The target is a dodecin domain-containing protein from Hymenobacter.

Target sequence: MSTIKKVIEVLASSDKSFEDALQRALTEASTTVQGIKSIYIKDQSCRVRDNKIVEYRITAKISFEVMHRWEPTHAVSPAAAEAPHPSGSATSPENGGGYSG

Starting minibinder: GPEKLTAETARERYRTLRSLMRYITDPENKKRFMRTFASAAAALLAYAEGSIDEIARLMLEAYREIAREFLPEDADELVREFEELLEEEKRRQ

A model of the two together, with the target as the first chain:
């Protein structure tokens, strides 16, 4: 059974730290998806007020696996894996970069 | 307001860092996250409750363990950078 990965992009923030922001994003994602595999951090930034950091912001792509549902019938849908369409077109979730660069 | 930095709260931050590093797979992404973590951790030393030297030592040791686990080829450099940041913050006290 092949696996398909999906990626969600989240913006998280914290008044404490970058790792707190990212952990909160991971925890929230875990309540709605299973099989979280990797995180790619797109951006990190801070808001500053009175020469102190008041907000830690992080934008991350979180990848997870989606298993194909078992279908006991002879196969109704054309298998998504009939051939990988353009090989190398899969964006690597661990590398981010959904754009050509 | 700034939160107090104790040995216990520092340990919690490093436990969180270690857990997250298991998910961050790209090596450059890992290094960047470790560096930004180190900068923030050094800045928090200003809010240490108790011995600043003891808390800084604990933070450096925990950081070293994580760097060696996840980025062994870069660990010495990352640790050296963190140590410098901690020393700069101590001088500002």
């Amino acid at each position: 059974m092949s696996t398909i990965k999906k990626v969600i992009e989240v913006l998280a923030s914290s008044d404490k730290s970058f790792e707190d922001a990212l952990q909160r994003a991971l925890t929230e994602a875990s309540t709605t998806v299973q099989g979280i595999k990797s995180i790619y951090i797109k951006d990190q930034s801070c808001r500053v007020r009175d020469n102190k950091i008041v907000e830690y912001r992080i934008t991350a792509k979180i990848s997870f696996e989606v298993m194909h549902r078992w279908e006991p019938t002879h196969a109704v849908s054309p298998a998504a894996a009939e051939a990988p369409h353009p090989s190398g077109s899969a964006t690597s979730p661990e590398n981010g970069g959904g754009y050509s660069g | 307001g700034p939160e107090k930095l104790t040995a216990e709260t520092a340990r919690e931050r490093y436990r969180t860092l270690r857990s997250l590093m298991r998910y961050i797979t790209d090596p450059e992404n890992k290094k960047r996250f470790m560096r930004t973590f180190a900068s923030a951790a050094a800045a928090l030393l200003a809010y240490a409750e108790g011995s600043i030297d003891e808390i800084a030592r604990l933070m450096l040791e925990a950081y070293r363990e994580i760097a060696r686990e996840f980025l062994p080829e870069d660990a010495d450099e990352l640790v050296r950078e963190f140590e410098e940041l901690l020393e700069e913050e101590k001088r500002r006290q």

All structures and outcomes here come from computational prediction, not measurement, and real binding may differ.

## Mutant 1

Changing the binder's threonine 25 to valine and asparagine 29 to glycine makes the modelled interaction much weaker. In helix 2, Asn29 lies against target Tyr40 and Ile41 and hydrogen-bonds to the Ile41 backbone; glycine has no side chain to do this. Val25, in the preceding loop, gains a backbone hydrogen bond to target Ile39, apparently too little compensation. The starting design remains the template.

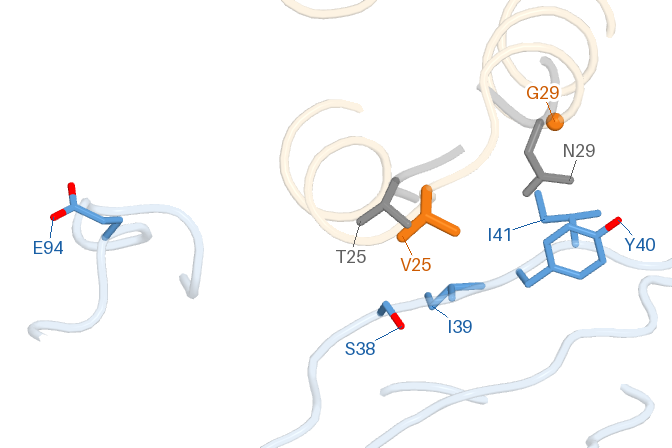
Threonine 25 to valine and asparagine 29 to glycine near target Ile39, Tyr40 and Ile41, with old side chains gray, new ones orange and target residues blue. Dashes in these pictures mark polar contacts in a single prediction; the text follows the consensus of the predictions, so the two can differ.

## Mutant 2

Serine 19 to glutamate and tyrosine 23 to arginine, both in helix 1, are strongly disfavored by the calculation. No reliable pose emerges. The template's Tyr23 rests on target Leu26, Ile36, Ser38 and Ile39, a largely hydrophobic patch that probably suits a ring better than a charge.

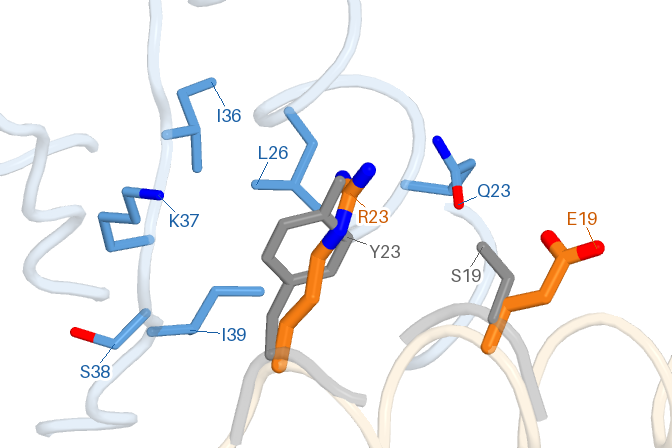
Tyrosine 23 to arginine and serine 19 to glutamate near target Gln23, Leu26 and Ile39.

## Mutant 3

With threonine 36 to isoleucine and glutamate 65 to alanine, the modelled interaction gets stronger. In helix 2, the binder's Ile36 gives up threonine's hydrogen bond to target Gln44 but still touches Gln44 and Phe18, whose ring plausibly prefers a nonpolar neighbor. Binder Arg32 also gains a salt bridge to target Asp43 and hydrogen bonds to Gln44 and the Lys42 backbone. Position 65, in helix 3, makes no lasting contact. This mutant becomes the template.

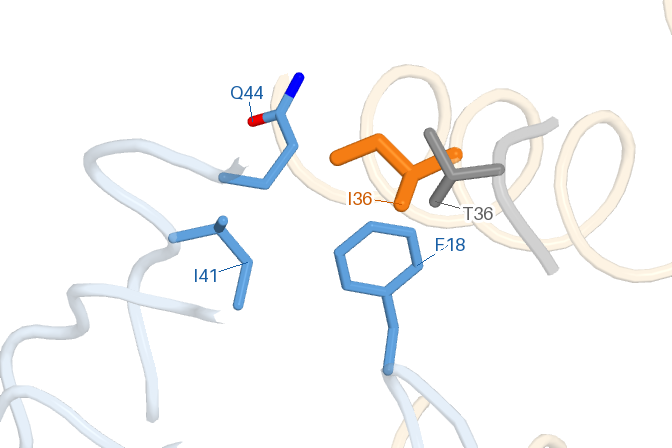
Threonine 36 to isoleucine beside target Phe18, Ile41 and Gln44.

## Mutant 4

The calculation disfavors isoleucine 24 to valine, aspartate 26 to alanine and tyrosine 47 to threonine. All shorten side chains. In the loop, Val24 keeps target Ile41 but loses Ile39, and Ala26 only grazes target Tyr40. Thr47, in helix 2, no longer reaches target Lys52. Binder Arg32 also loses its new bonds, so several losses may add up.

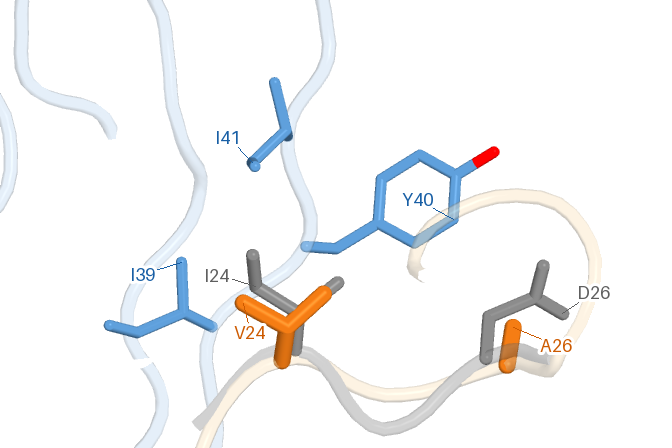
Isoleucine 24 to valine and aspartate 26 to alanine near target Ile39, Tyr40 and Ile41, with the old binder overlaid on the new pose.

## Mutant 5

Proline 2 to serine, near the N-terminus, and aspartate 26 to isoleucine weaken the modelled interaction sharply. Pro2 has little target contact to lose, and Ile26 still meets target Tyr40. The damage may be indirect: binder Ile24 slips off target Ile39, and Arg32 loses its bonds to target Lys42 and Asp43.

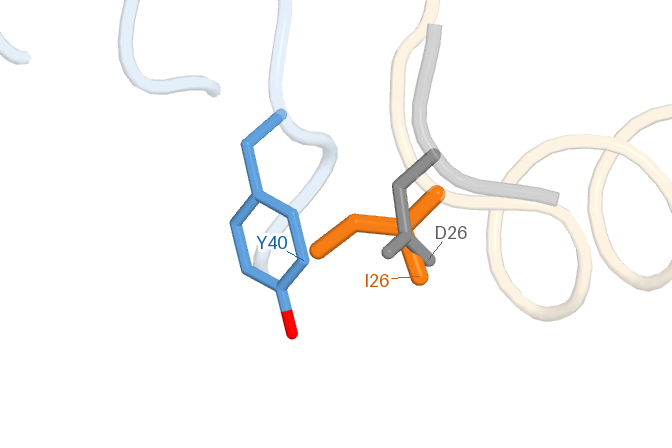
Aspartate 26 to isoleucine beside target Tyr40.

## Mutant 6

Leucine 20 to glycine, tyrosine 23 to tryptophan and tyrosine 47 to phenylalanine are heavily disfavored by the calculation, which cannot place the binder confidently. Glycine removes the helix 1 side chain that covers target Glu19 and Leu22, and may loosen the helix. Tryptophan could also crowd the patch around target Leu26.

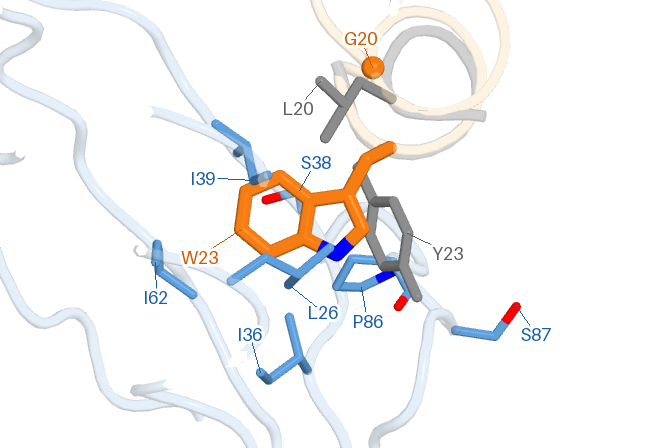
Tyrosine 23 to tryptophan and leucine 20 to glycine near target Leu26, Ile36 and Ile39, overlaid on the template's pose.

## Mutant 7

Threonine 25 to histidine, phenylalanine 37 to valine and alanine 40 to glycine are favored by the calculation. His25 settles against target Ser38, which threonine only brushes. In helix 2, Val37 keeps the contact with target Glu19, while Gly40 draws back from target Phe18. Closer loop packing may help, though no mutation is tested alone. All three enter the template.

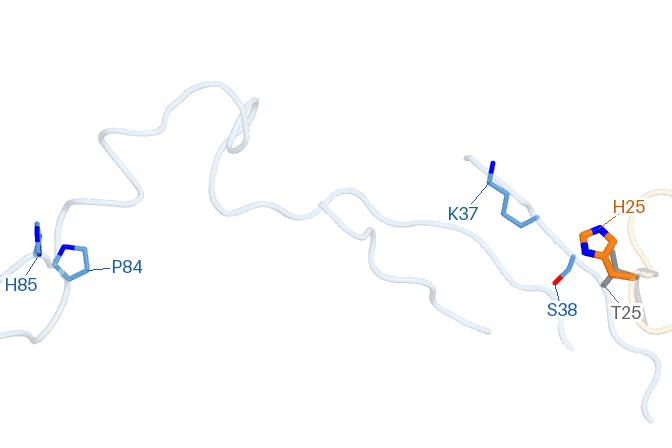
Threonine 25 to histidine near target Lys37 and Ser38.

## Mutant 8

The modelled interaction becomes far weaker with leucine 20 to valine, arginine 32 to valine and phenylalanine 33 to tryptophan. Val20 retains target Leu22 but misses Glu19 and Gln23. Val32 touches target Ile41 but cannot form arginine's polar bonds to Lys42, Asp43 and Gln44. Trp33, in helix 2, adds contact with target Phe18, seemingly not enough to offset these losses.

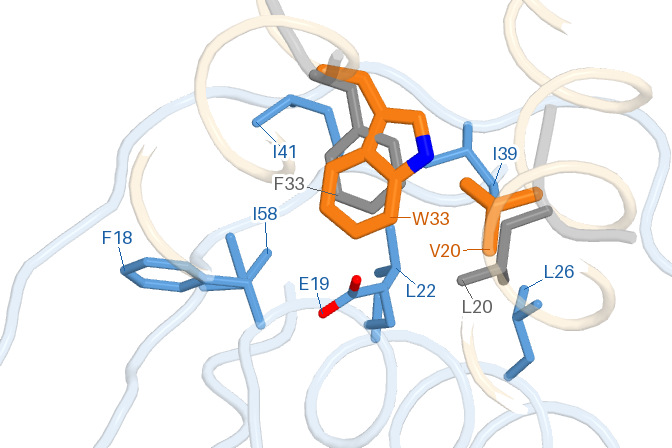
Phenylalanine 33 to tryptophan and leucine 20 to valine near target Phe18, Glu19, Leu22 and Ile41.

## Mutant 9

Leucine 20 to phenylalanine, aspartate 26 to tyrosine and glycine 40 to serine make the modelled interaction much weaker. Tyr26 stays on target Tyr40, and Ser40 meets target Phe18. The bulkier Phe20 reaches target Leu26, but binder Tyr23 loses that contact and binder Thr16 leaves target Gln23, suggesting that the ring displaces its neighbors.

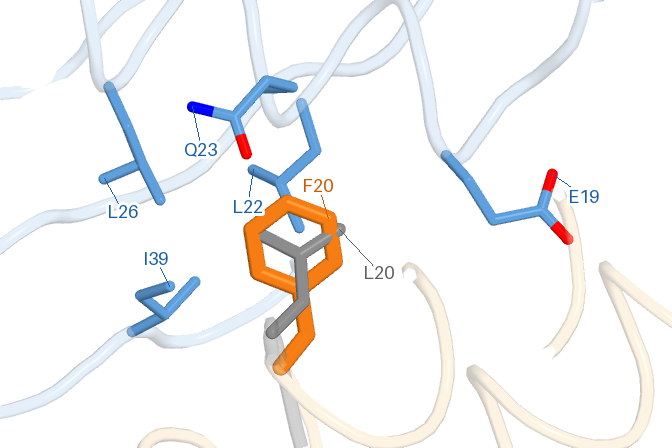
Leucine 20 to phenylalanine among target Glu19, Leu22, Gln23 and Leu26.

## Mutant 10

Aspartate 26 to glutamate with alanine 46 to threonine is disfavored by the calculation. Glu26 keeps both the negative charge and the contact with target Tyr40, and position 46, in helix 2, stays clear of the target. The contacts do not explain the decline.

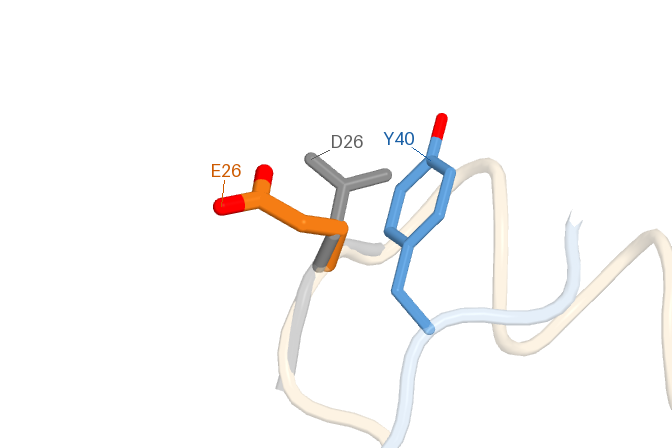
Aspartate 26 to glutamate beside target Tyr40.

## Mutant 11

After arginine 13 to histidine and isoleucine 36 to phenylalanine, the modelled interaction is far weaker, with no dependable pose. The template's Arg13, in helix 1, forms a salt bridge with target Glu19 that the shorter, mostly neutral histidine is unlikely to keep. Phenylalanine may also be too large beside target Phe18 and Gln44.

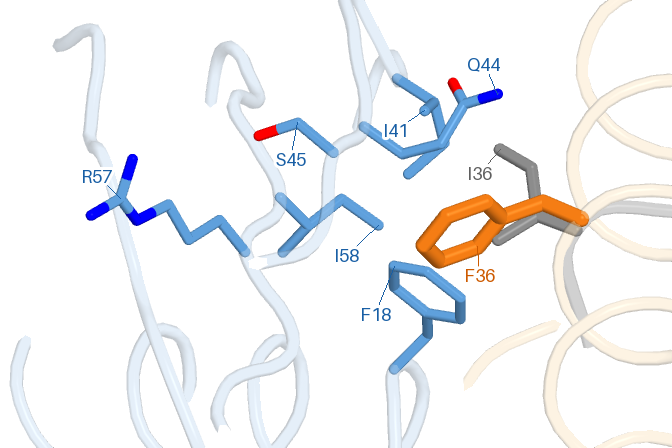
Isoleucine 36 to phenylalanine near target Phe18, Gln44 and Ile58, overlaid on the template's pose.

## Mutant 12

The calculation strongly disfavors leucine 20 to phenylalanine with valine 37 to serine. Ser37 trades packing against target Glu19 for a hydrogen bond to it. As in mutant 9, Phe20 reaches target Leu26 while binder Tyr23 and Thr16 lose contacts. Seeing this with different accompanying mutations strengthens the case for crowding at position 20.

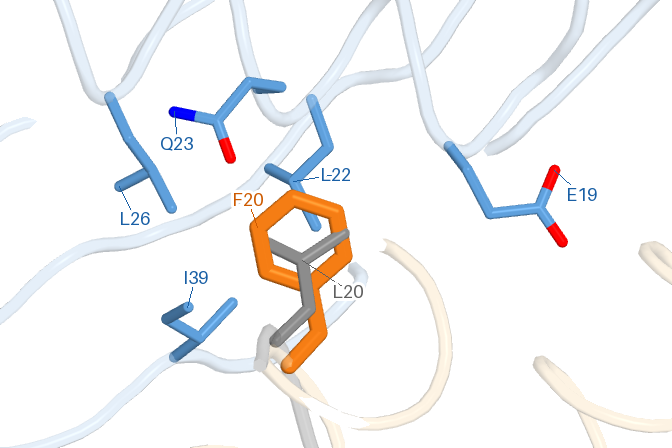
Leucine 20 to phenylalanine near target Leu22, Gln23, Leu26 and Ile39.

## Mutant 13

Lysine 4 to proline, arginine 32 to lysine and methionine 59 to glutamine strengthen the modelled interaction. Lys32 keeps the hydrogen bond to the target's Lys42 backbone but drops the bonds to Asp43 and Gln44. Neither Pro4, in the N-terminal loop, nor Gln59, in helix 3, holds the target, so contacts leave the gain unexplained. This mutant is the new template.

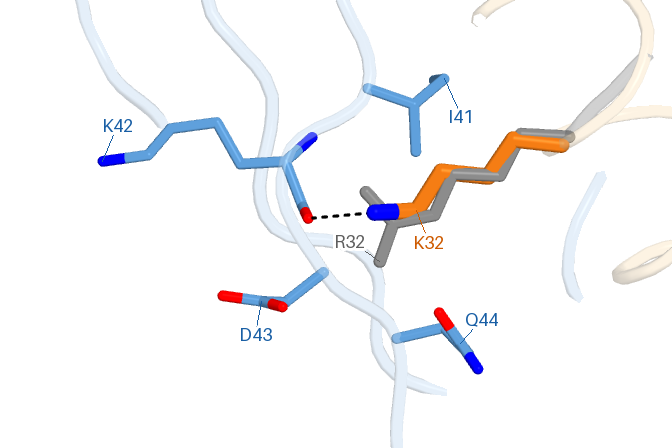
Arginine 32 to lysine near target Lys42, Asp43 and Gln44.

## Mutant 14

Arginine 13 to glutamine, histidine 25 to arginine and lysine 32 to phenylalanine are strongly disfavored by the calculation, and the pose becomes uncertain. The template's side chains all make polar contacts: Arg13 with target Glu19, His25 with the target's Lys37 backbone, and Lys32 with its Lys42 backbone. Glutamine lacks the charge and phenylalanine cannot donate a side-chain hydrogen bond, so either could contribute.

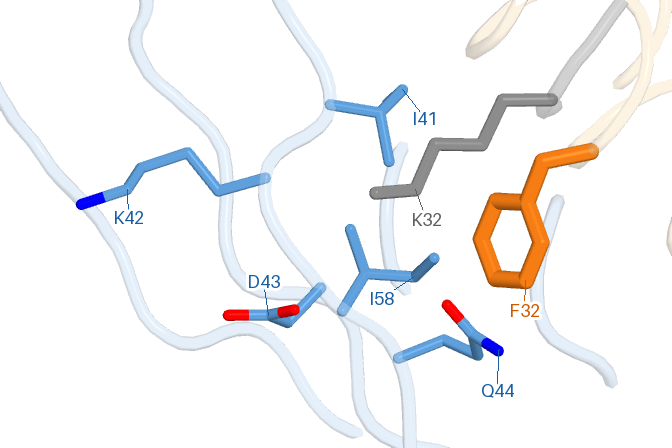
Lysine 32 to phenylalanine near target Ile41, Lys42 and Asp43, overlaid on the template's pose.

## Mutant 15

With asparagine 29 to histidine, lysine 32 to arginine and arginine 92 to lysine, the modelled interaction gets weaker. His29 preserves the hydrogen bond to the target's Ile41 backbone but no longer packs against that residue, and binder Asp26 leaves target Tyr40. Arg32 still bonds to target Lys42, and position 92, in helix 4, lies outside the interface. Histidine may fit less neatly than asparagine.

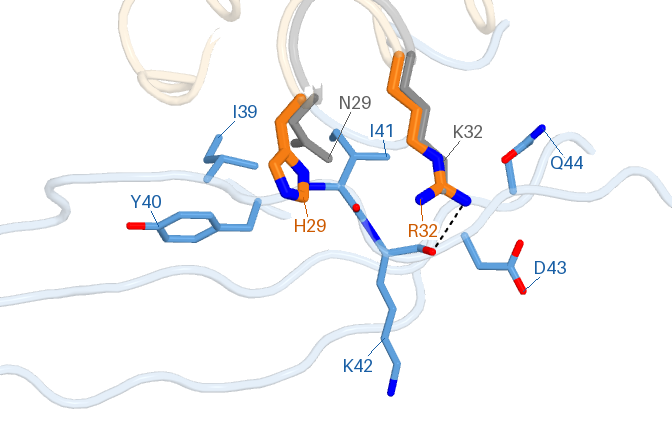
Asparagine 29 to histidine and lysine 32 to arginine along target Tyr40, Ile41 and Lys42.

## Mutant 16

Aspartate 26 to glutamate, phenylalanine 33 to tyrosine and leucine 44 to phenylalanine greatly weaken the modelled interaction. Glu26 again touches target Tyr40, and position 44, in helix 2, remains peripheral. Tyr33 loses target Glu19 and gains Ile58, perhaps bringing its hydroxyl into an unsuitable, hydrophobic spot near target Leu22 and Ile41.

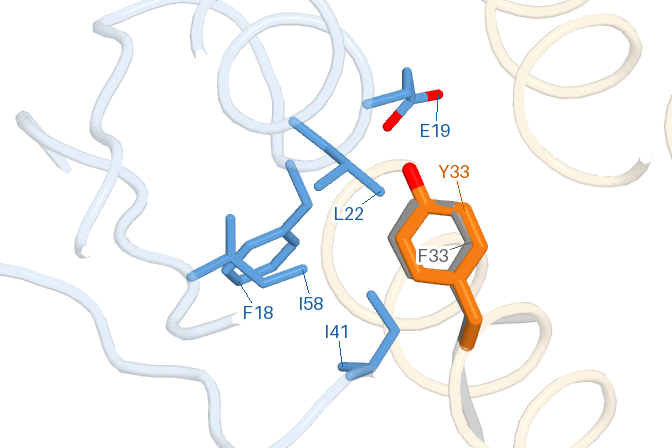
Phenylalanine 33 to tyrosine among target Glu19, Leu22, Ile41 and Ile58.

## What the target wants

The best design is mutant 13, which includes the mutations of mutants 3 and 7. Its modelled interaction is much stronger than the starting design's.

Final minibinder: GPEPLTAETARERYRTLRSLMRYIHDPENKKKFMRIVASGAAALLAYAEGSIDEIARLQLEAYRAIAREFLPEDADELVREFEELLEEEKRRQ

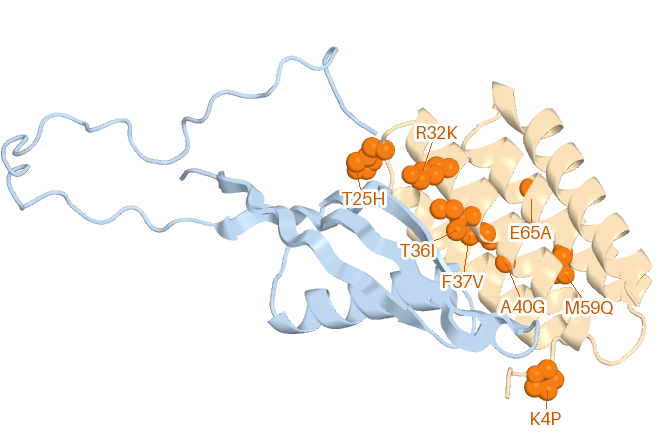
The final complex, with the target pale blue, the binder pale orange and side chains that differ from the start as orange spheres.

The predictions favor closely fitted hydrophobic side chains between the target's helix and the neighboring strand. The binder supplies Leu20 against target Leu22, Tyr23 against Leu26 and Ile39, Ile24 and Phe33 against Ile41, and Ile36 against Phe18.

Around this core, they favor a positive Arg13 opposite target Glu19, a short Asp26 beside target Tyr40, and hydrogen bonds to the target's backbone: from binder His25 to Lys37, the Tyr23 backbone to Ile39, Asn29 to Ile41, and Lys32 to Lys42.

The calculation disfavors mutants that shrink or enlarge Leu20, enlarge the side chains at binder positions 23, 33 or 36, replace Arg13, Asp26 or Asn29, or put a nonpolar residue at 32. Because the mutations come in groups, these preferences are inferences. Added contacts often accompany a weaker prediction, so check what each new side chain costs its neighbors.